# Tuning a minibinder against intestinal fatty acid-binding protein

Our target is intestinal fatty acid-binding protein.

Target sequence: MAFDGNWKVDRSENYEKFMEQMGINIMKRKLGAHDNLKITIQQEGNKFTVKESSTFRNVEIIFMLGVNFEYSLADGTELSGTWNLEGNKLVGKFNRKDNGKELKAFREIVGDELIQTYIYEGVEAKRIFKRV

Starting binder: SEEEQLAQYTGLLLNFFSQIESLEEFLEFALGLVKSSMETSEASDSEKALATRVAANYAIRNYGSEDAARQIYEQAAQ

Backbone model:
Amino acid sequence: MAFDGNWKVDRSENYEKFMEQMGINIMKRKLGAHDNLKITIQQEGNKFTVKESSTFRNVEIIFMLGVNFEYSLADGTELSGTWNLEGNKLVGKFNRKDNGKELKAFREIVGDELIQTYIYEGVEAKRIFKRV
Amino acid sequence: SEEEQLAQYTGLLLNFFSQIESLEEFLEFALGLVKSSMETSEASDSEKALATRVAANYAIRNYGSEDAARQIYEQAAQ
């Protein structure tokens, strides 16, 4: 499937500002800017298995398209929401449990890269991954 | 608790420091981190001191550099 593979973060855009908007502690923001995040994605029909490996943590996330699930960000922010496919783009719509505010996320393959976009309270950030 | 959060921060700091291969790169990272932690109004005094103490100790124990540790403490004093 198009997203399947082993991905390593290559670069980020506006990620520190996004983390600041999310209210992430300054120490965690500075560490997050240097994170060497790897993700492994395997899709089987509507089921996704996503393994995240970073200096912050290692987690495995299993979700079904359109089915609500809970997910904790590396800083401990708890989210509830869904991923859906819209064309060739994964569209994530989540709400923070602590304040109810919406976090939008997107995953898209562009050329050889996986583009992961976050939007929170008007701040957009990207993390760009390459296959490893 | 604050005690648990400080322990988590210590572990994260050590994990990040362990990925750095040279004293020069370590010191640049540590000085930037300490400076940023001291500039925020969101961190407690304990959180602000944590980055400084852990980084300075790491400089001594892992690089044998009391000079790097001194620079780290000097950064925190600004």
């Amino acid at each position: 499937m198009a997203f399947d593979g082993n991905w390593k973060v290559d670069r980020s855009e506006n990620y520190e500002k996004f983390m600041e908007q999310m209210g992430i502690n300054i120490m965690k923001r500075k560490l997050g800017a240097h994170d060497n995040l790897k993700i492994t994605i395997q899709q089987e029909g509507n089921k996704f298995t996503v393994k995240e490996s970073s200096t912050f943590r290692n987690v495995e996330i299993i979700f079904m398209l359109g089915v609500n699930f809970e997910y904790s960000l590396a800083d401990g922010t708890e989210l509830s929401g869904t991923w859906n496919l819209e064309g060739n783009k994964l569209v994530g719509k989540f709400n923070r449990k602590d304040n109810g505010k919406e976090l939008k996320a997107f995953r898209e393959i562009v050329g050889d890269e996986l583009i992961q976009t976050y939007i929170y309270e008007g701040v957009e950030a990207k993390r760009i991954f390459k296959r490893v | 608790s604050e005690e648990e959060q400080l322990a988590q921060y210590t572990g994260l700091l050590l994990n990040f420091f362990s990925q750095i291969e040279s004293l020069e790169e370590f010191l640049e990272f540590a000085l930037g981190l300490v400076k940023s932690s001291m500039e925020t109004s969101e961190a407690s005094d304990s959180e602000k001191a944590l980055a400084t103490r852990v980084a300075a100790n790491y400089a001594i124990r892992n690089y044998g550099s009391e000079d790097a540790a001194r620079q780290i403490y000097e950064q925190a004093a600004q």

Every structure here is computer-generated, and every effect on binding is predicted from those structures rather than measured.

## 1. S37V

We begin in the binder's second helix with S37V, which is predicted to strengthen binding. Ser37 grazes the target's Ile26 and Met27, while valine only brushes Met27, and some contacts elsewhere disappear. The contacts don't explain the gain, though a nonpolar side chain may suit these greasy neighbours. This variant becomes the incumbent, the design we build on.

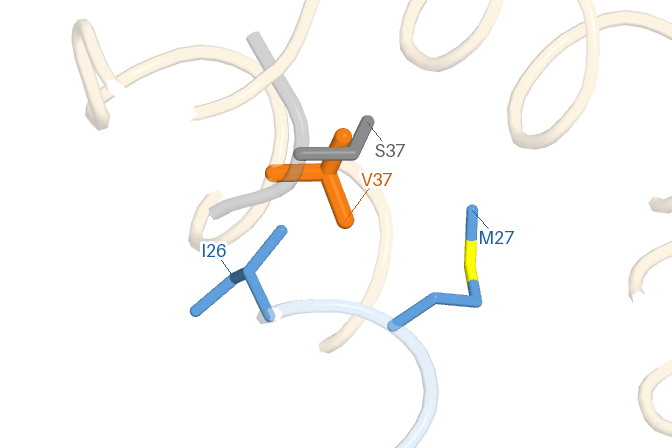
S37V beside target Ile26 and Met27, with the old side chain gray, the new one orange and target residues blue. Only one of the repeated predictions is pictured each time, with dashes for its possible hydrogen bonds; some don't hold up in repeat predictions, and the text doesn't count them.

## 2. L12V

In the first helix, L12V comes out behind in the prediction. The binder's Leu12 rests against target Lys28 and Phe56; with valine, the model finds no reliable placement. Perhaps the shorter side chain cannot span that surface. We keep leucine.

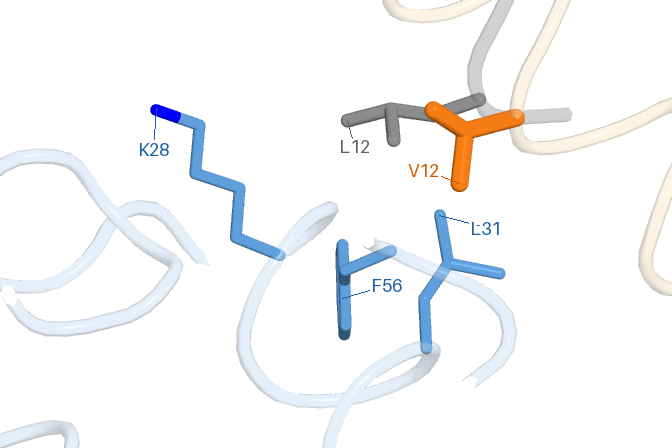
L12V with target Lys28, Leu31 and Phe56.

## 3. A43L and A51R

This step pairs A43L, in a loop, with A51R, in the third helix, and is expected to hurt badly. The binder's Ala43 skims target Ile26, and its Ala51 sits against target Met27. The variant has no dependable pose. A long, charged arginine may fit poorly beside methionine, but either substitution could be responsible, and both are dropped.

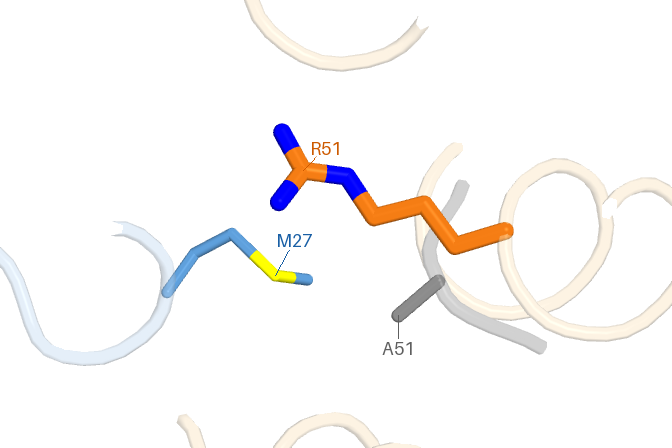
A51R next to target Met27.

## 4. Q19R

Back in the first helix, Q19R leaves predicted binding about where it was. Glutamine hardly reaches target Thr55, whereas arginine lies against Thr55 and Phe56 and hydrogen-bonds to their backbone. However, the pose shifts, and the binder's Tyr9 and Leu12 lose target Lys28 and Phe56, respectively. Gains and losses may cancel. The incumbent stays.

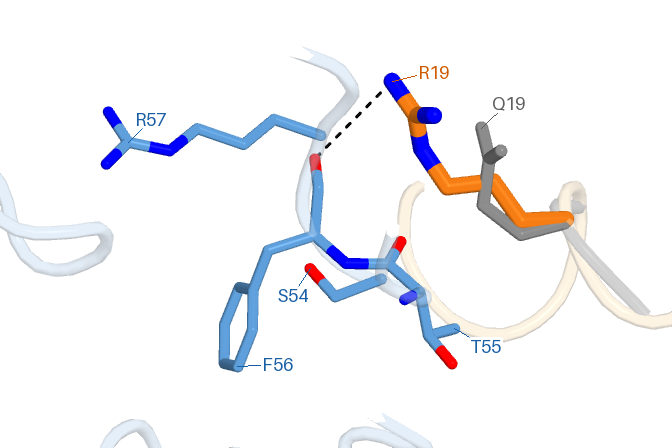
Q19R near target Ser54, Thr55, Phe56 and Arg57, with the old binder laid onto the new pose.

## 5. L12D and L13W

With the neighbouring substitutions L12D and L13W, the modelled interface deteriorates. Asp12 forms a salt bridge to target Lys28 but lacks leucine's contact with Phe56. Trp13 keeps target Leu31 and adds Met27, including a backbone hydrogen bond. The binder's Phe16 also loses target Phe56, so lost nonpolar packing may outweigh the new bonds. Neither substitution is kept.

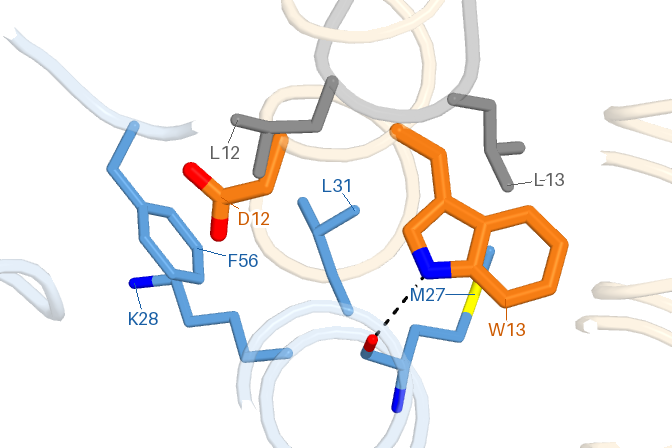
L12D and L13W among target Met27, Lys28, Leu31 and Phe56.

## 6. E42V

The loop substitution E42V is expected to reduce affinity. The binder's Glu42 makes a salt bridge with target Arg29, while valine finds no lasting partner. Losing that charge pair is the likely cost, and glutamate remains.

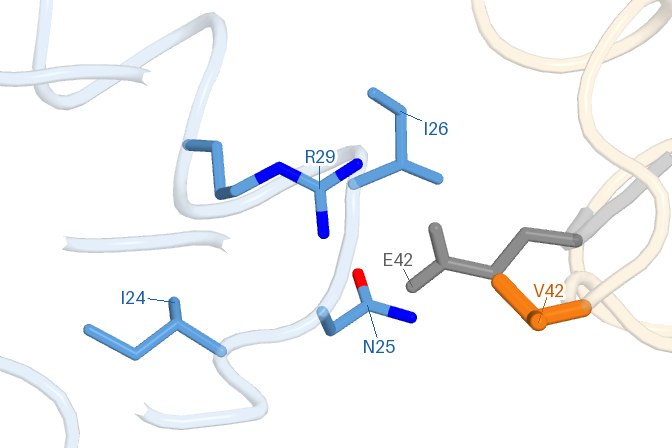
E42V with target Ile24, Asn25, Ile26 and Arg29.

## 7. F16Q and A51L

Together, F16Q in the first helix and A51L in the third come out level in the prediction. The binder's Phe16 covers target Leu31, Asp35, Thr55 and Phe56. Glutamine retains Leu31 and hydrogen-bonds to Thr55 and the backbone of target His34. Leu51 meets target Met27 more lightly than alanine does. Polar bonds may offset lost packing, but we cannot separate the effects, and we keep the incumbent.

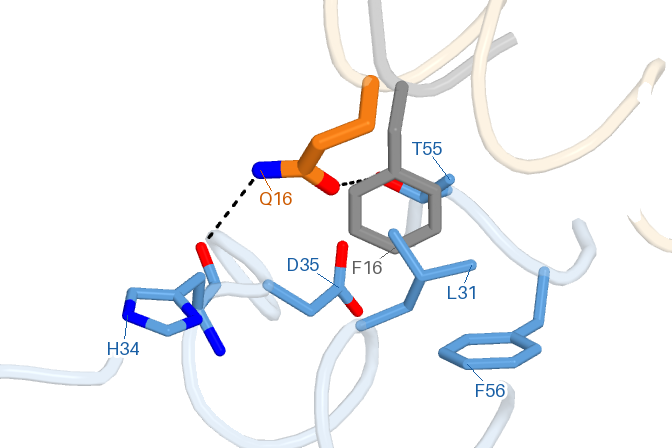
F16Q facing target Leu31, His34, Asp35, Thr55 and Phe56.

## 8. F16A

Now we take F16A alone, and the modelled interface improves. Alanine keeps only target Leu31 and Thr55 from the ring's footprint, and the binder resettles. Its Tyr9 reaches target Ile26, and its Gly32 backbone hydrogen-bonds to target His34, although some first-helix packing is lost. Removing bulk plausibly allows a better overall seating. Ala16 joins Val37 in the incumbent.

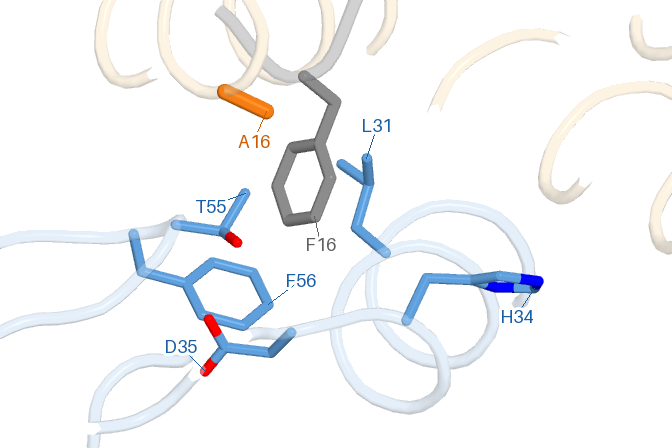
F16A facing target Leu31, His34, Asp35, Thr55 and Phe56.

## 9. F29Y

F29Y adds a hydroxyl in the second helix and is predicted to weaken binding. The binder's Phe29 contacts target Leu31, His34 and Thr55, but tyrosine holds only His34. The polar tip may be hard to accommodate there, drawing the ring away. Phenylalanine stays.

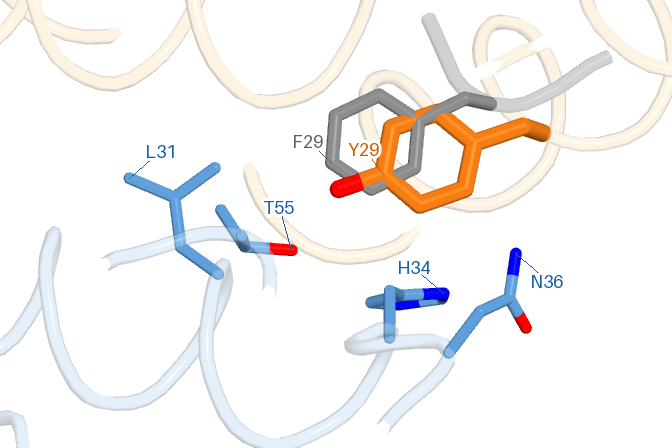
F29Y with target Leu31, His34, Asn36 and Thr55.

## 10. V37Q

V37Q comes out far behind in the prediction. In the incumbent's current pose, Val37 leans on target Lys30. Glutamine contacts target Met27 instead, and the binder's Leu33 loses target Leu31. Lysine has a hydrocarbon stem, which a compact nonpolar neighbour may suit better. We retain valine.

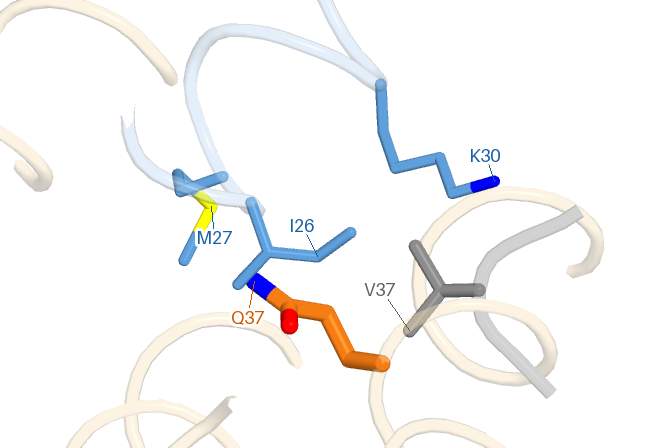
V37Q beside target Ile26, Met27 and Lys30.

## 11. A16Q and Q19Y

Combining A16Q and Q19Y is expected to reduce affinity sharply. The binder's Ala16 and Gln19, about a helical turn apart, both touch target Thr55. Their replacements cannot be placed with any certainty. Crowding is a reasonable guess, though we cannot assign it to either substitution. Both are discarded.

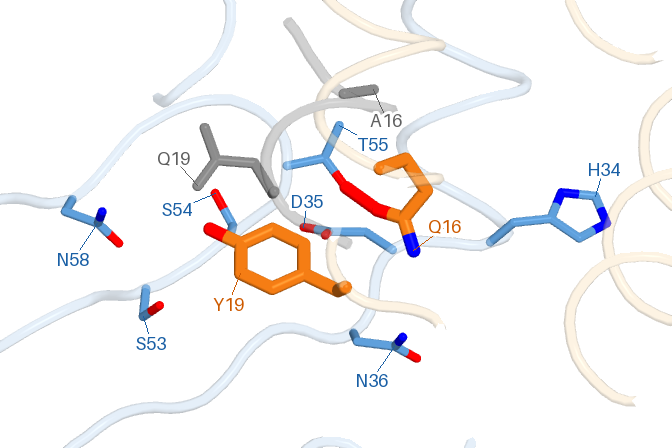
A16Q and Q19Y near target His34, Asp35, Ser54, Thr55 and Asn58.

## 12. N15Q and F29H

With N15Q in the first helix and F29H in the second, the modelled interface deteriorates markedly. Gln15 preserves asparagine's hydrogen bond to the backbone of target Phe56. His29 stays against target His34 and bonds to its backbone, but gives up Leu31 and Thr55. That echoes the tyrosine variant and casts suspicion on position 29, without isolating it. The incumbent stands.

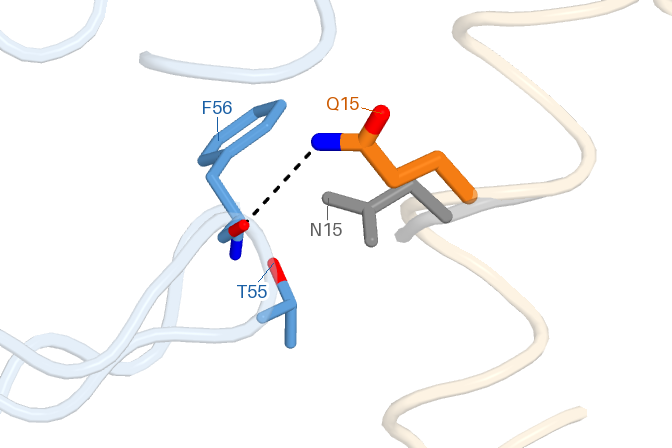
N15Q alongside target Thr55 and Phe56.

## 13. Q19R

Q19R returns, now on the Ala16 background, and is expected to enhance affinity. Where glutamine simply rests on target Thr55, arginine extends along Thr55, Phe56 and Arg57. It also hydrogen-bonds to the target's Asn58 and to the backbone of Ser54 and Thr55, as befits a long side chain rich in donors.

Only F16A distinguishes this design from the one in step 4, so the value of arginine depends on its neighbour, perhaps through the altered pose. We carry Arg19 forward.

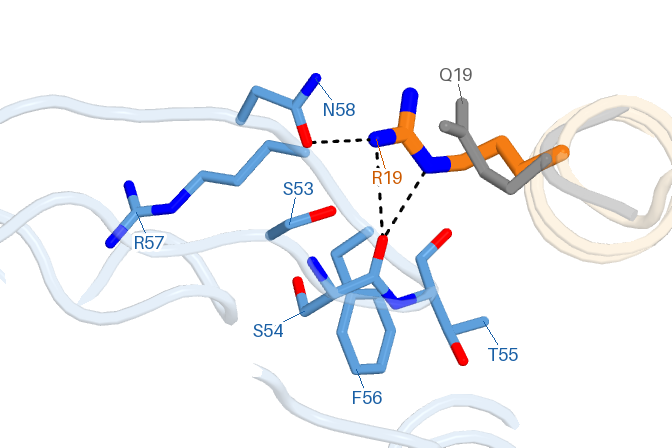
Q19R with target Ser53, Ser54, Thr55, Phe56, Arg57 and Asn58.

## 14. V37E

V37E is predicted to weaken binding greatly. Like valine, glutamate lies against target Lys30, yet no salt bridge appears. Meanwhile, the binder's Ser36 loses its hydrogen bond to that lysine, and its Leu13 loses target Met27. An unpaired charge in a packing position is probably costly. Val37 remains.

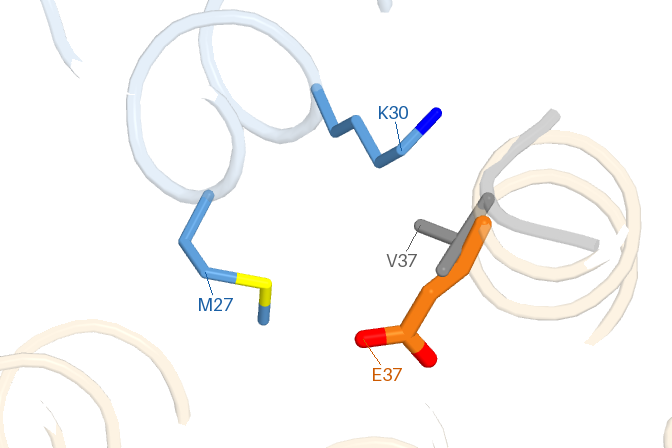
V37E beside target Met27 and Lys30.

## 15. L33H

One turn back along the second helix, L33H is expected to hurt. Leucine and histidine both contact target Lys30 and Leu31, so the local partners don't explain the result. Histidine may be too polar here, or the cost may be indirect, since the binder's Arg19 stops packing against target Thr55. We stay with leucine.

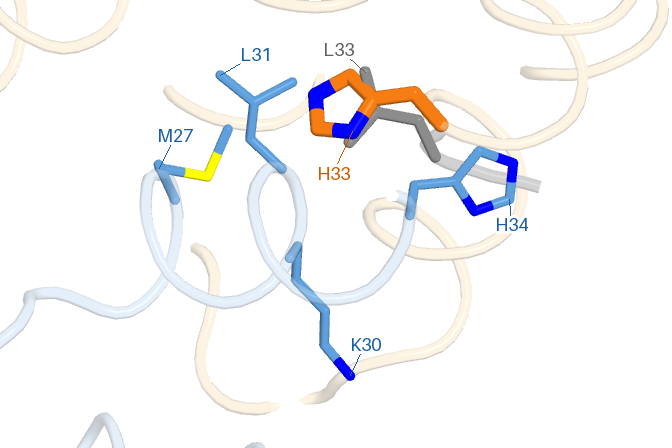
L33H among target Met27, Lys30, Leu31 and His34.

## 16. A16M

The prediction puts A16M far behind. Ala16 now only grazes target Leu31 and Thr55, and methionine packs against both, so contacts alone would mislead us. Taken with the phenylalanine result, this suggests that bulk here interferes with how the binder sits. Alanine is retained.

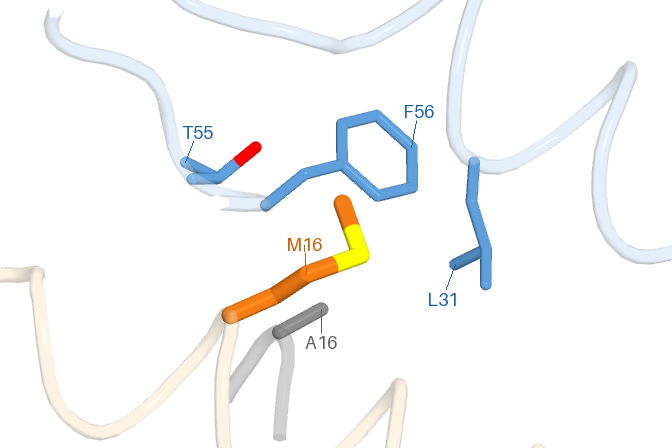
A16M facing target Leu31, Thr55 and Phe56.

## 17. T40D and A51V

T40D in the loop and A51V in the third helix are together predicted to strengthen binding. Asp40 keeps threonine's contact with target Lys30 and adds a salt bridge to it, despite the like charge of target Glu16 nearby. Val51 settles against target Met27, which alanine scarcely reaches in the incumbent. Either substitution or both may contribute, and we keep the pair.

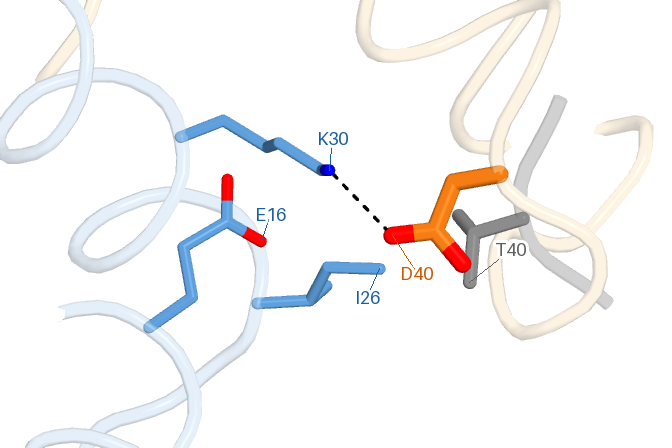
T40D with target Glu16, Ile26 and Lys30.

## What this target wants

The best design overall carries F16A, Q19R, S37V, T40D and A51V. It comes out far ahead of the start in the prediction, with a confidently modelled interface.

Final binder: SEEEQLAQYTGLLLNAFSRIESLEEFLEFALGLVKSVMEDSEASDSEKALVTRVAANYAIRNYGSEDAARQIYEQAAQ

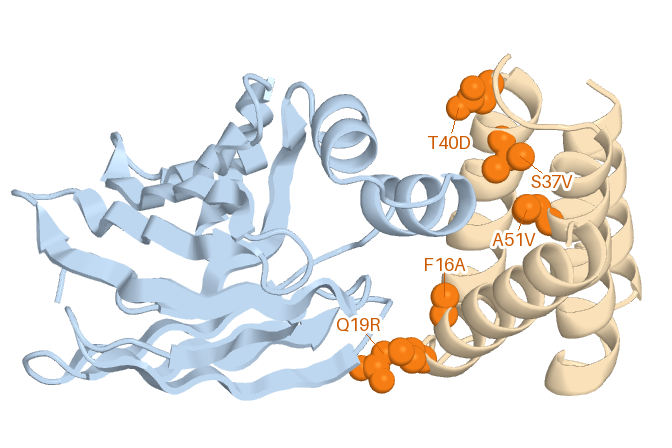
The whole complex, with the target pale blue, the binder pale orange and side chains that differ from the start as orange spheres.

Against the target's helix from Ile26 to His34, the predictions favor mostly nonpolar packing, supplied by the binder's Tyr9, Leu12, Leu13, Phe29, Leu33, Val37 and Val51. Around that patch, they favor polar partners for the target's basic residues: Ser36 and Asp40 engage target Lys30, and Glu42 is preferred to valine where it pairs with target Arg29. Asp40 and Val51 are supported only as a pair.

Along the target's stretch from Ser54 to Asn58, the predictions favor hydrogen-bond donors, namely the binder's Asn15 and Arg19. That arginine is expected to help once position 16 is a small alanine.

They argue against bulk at binder position 16, a shorter side chain at 12, more polar rings at 29 or 33, and glutamine or glutamate at 37. Above all, they favor side chains that fit the whole pose, even when an alternative makes more local contact.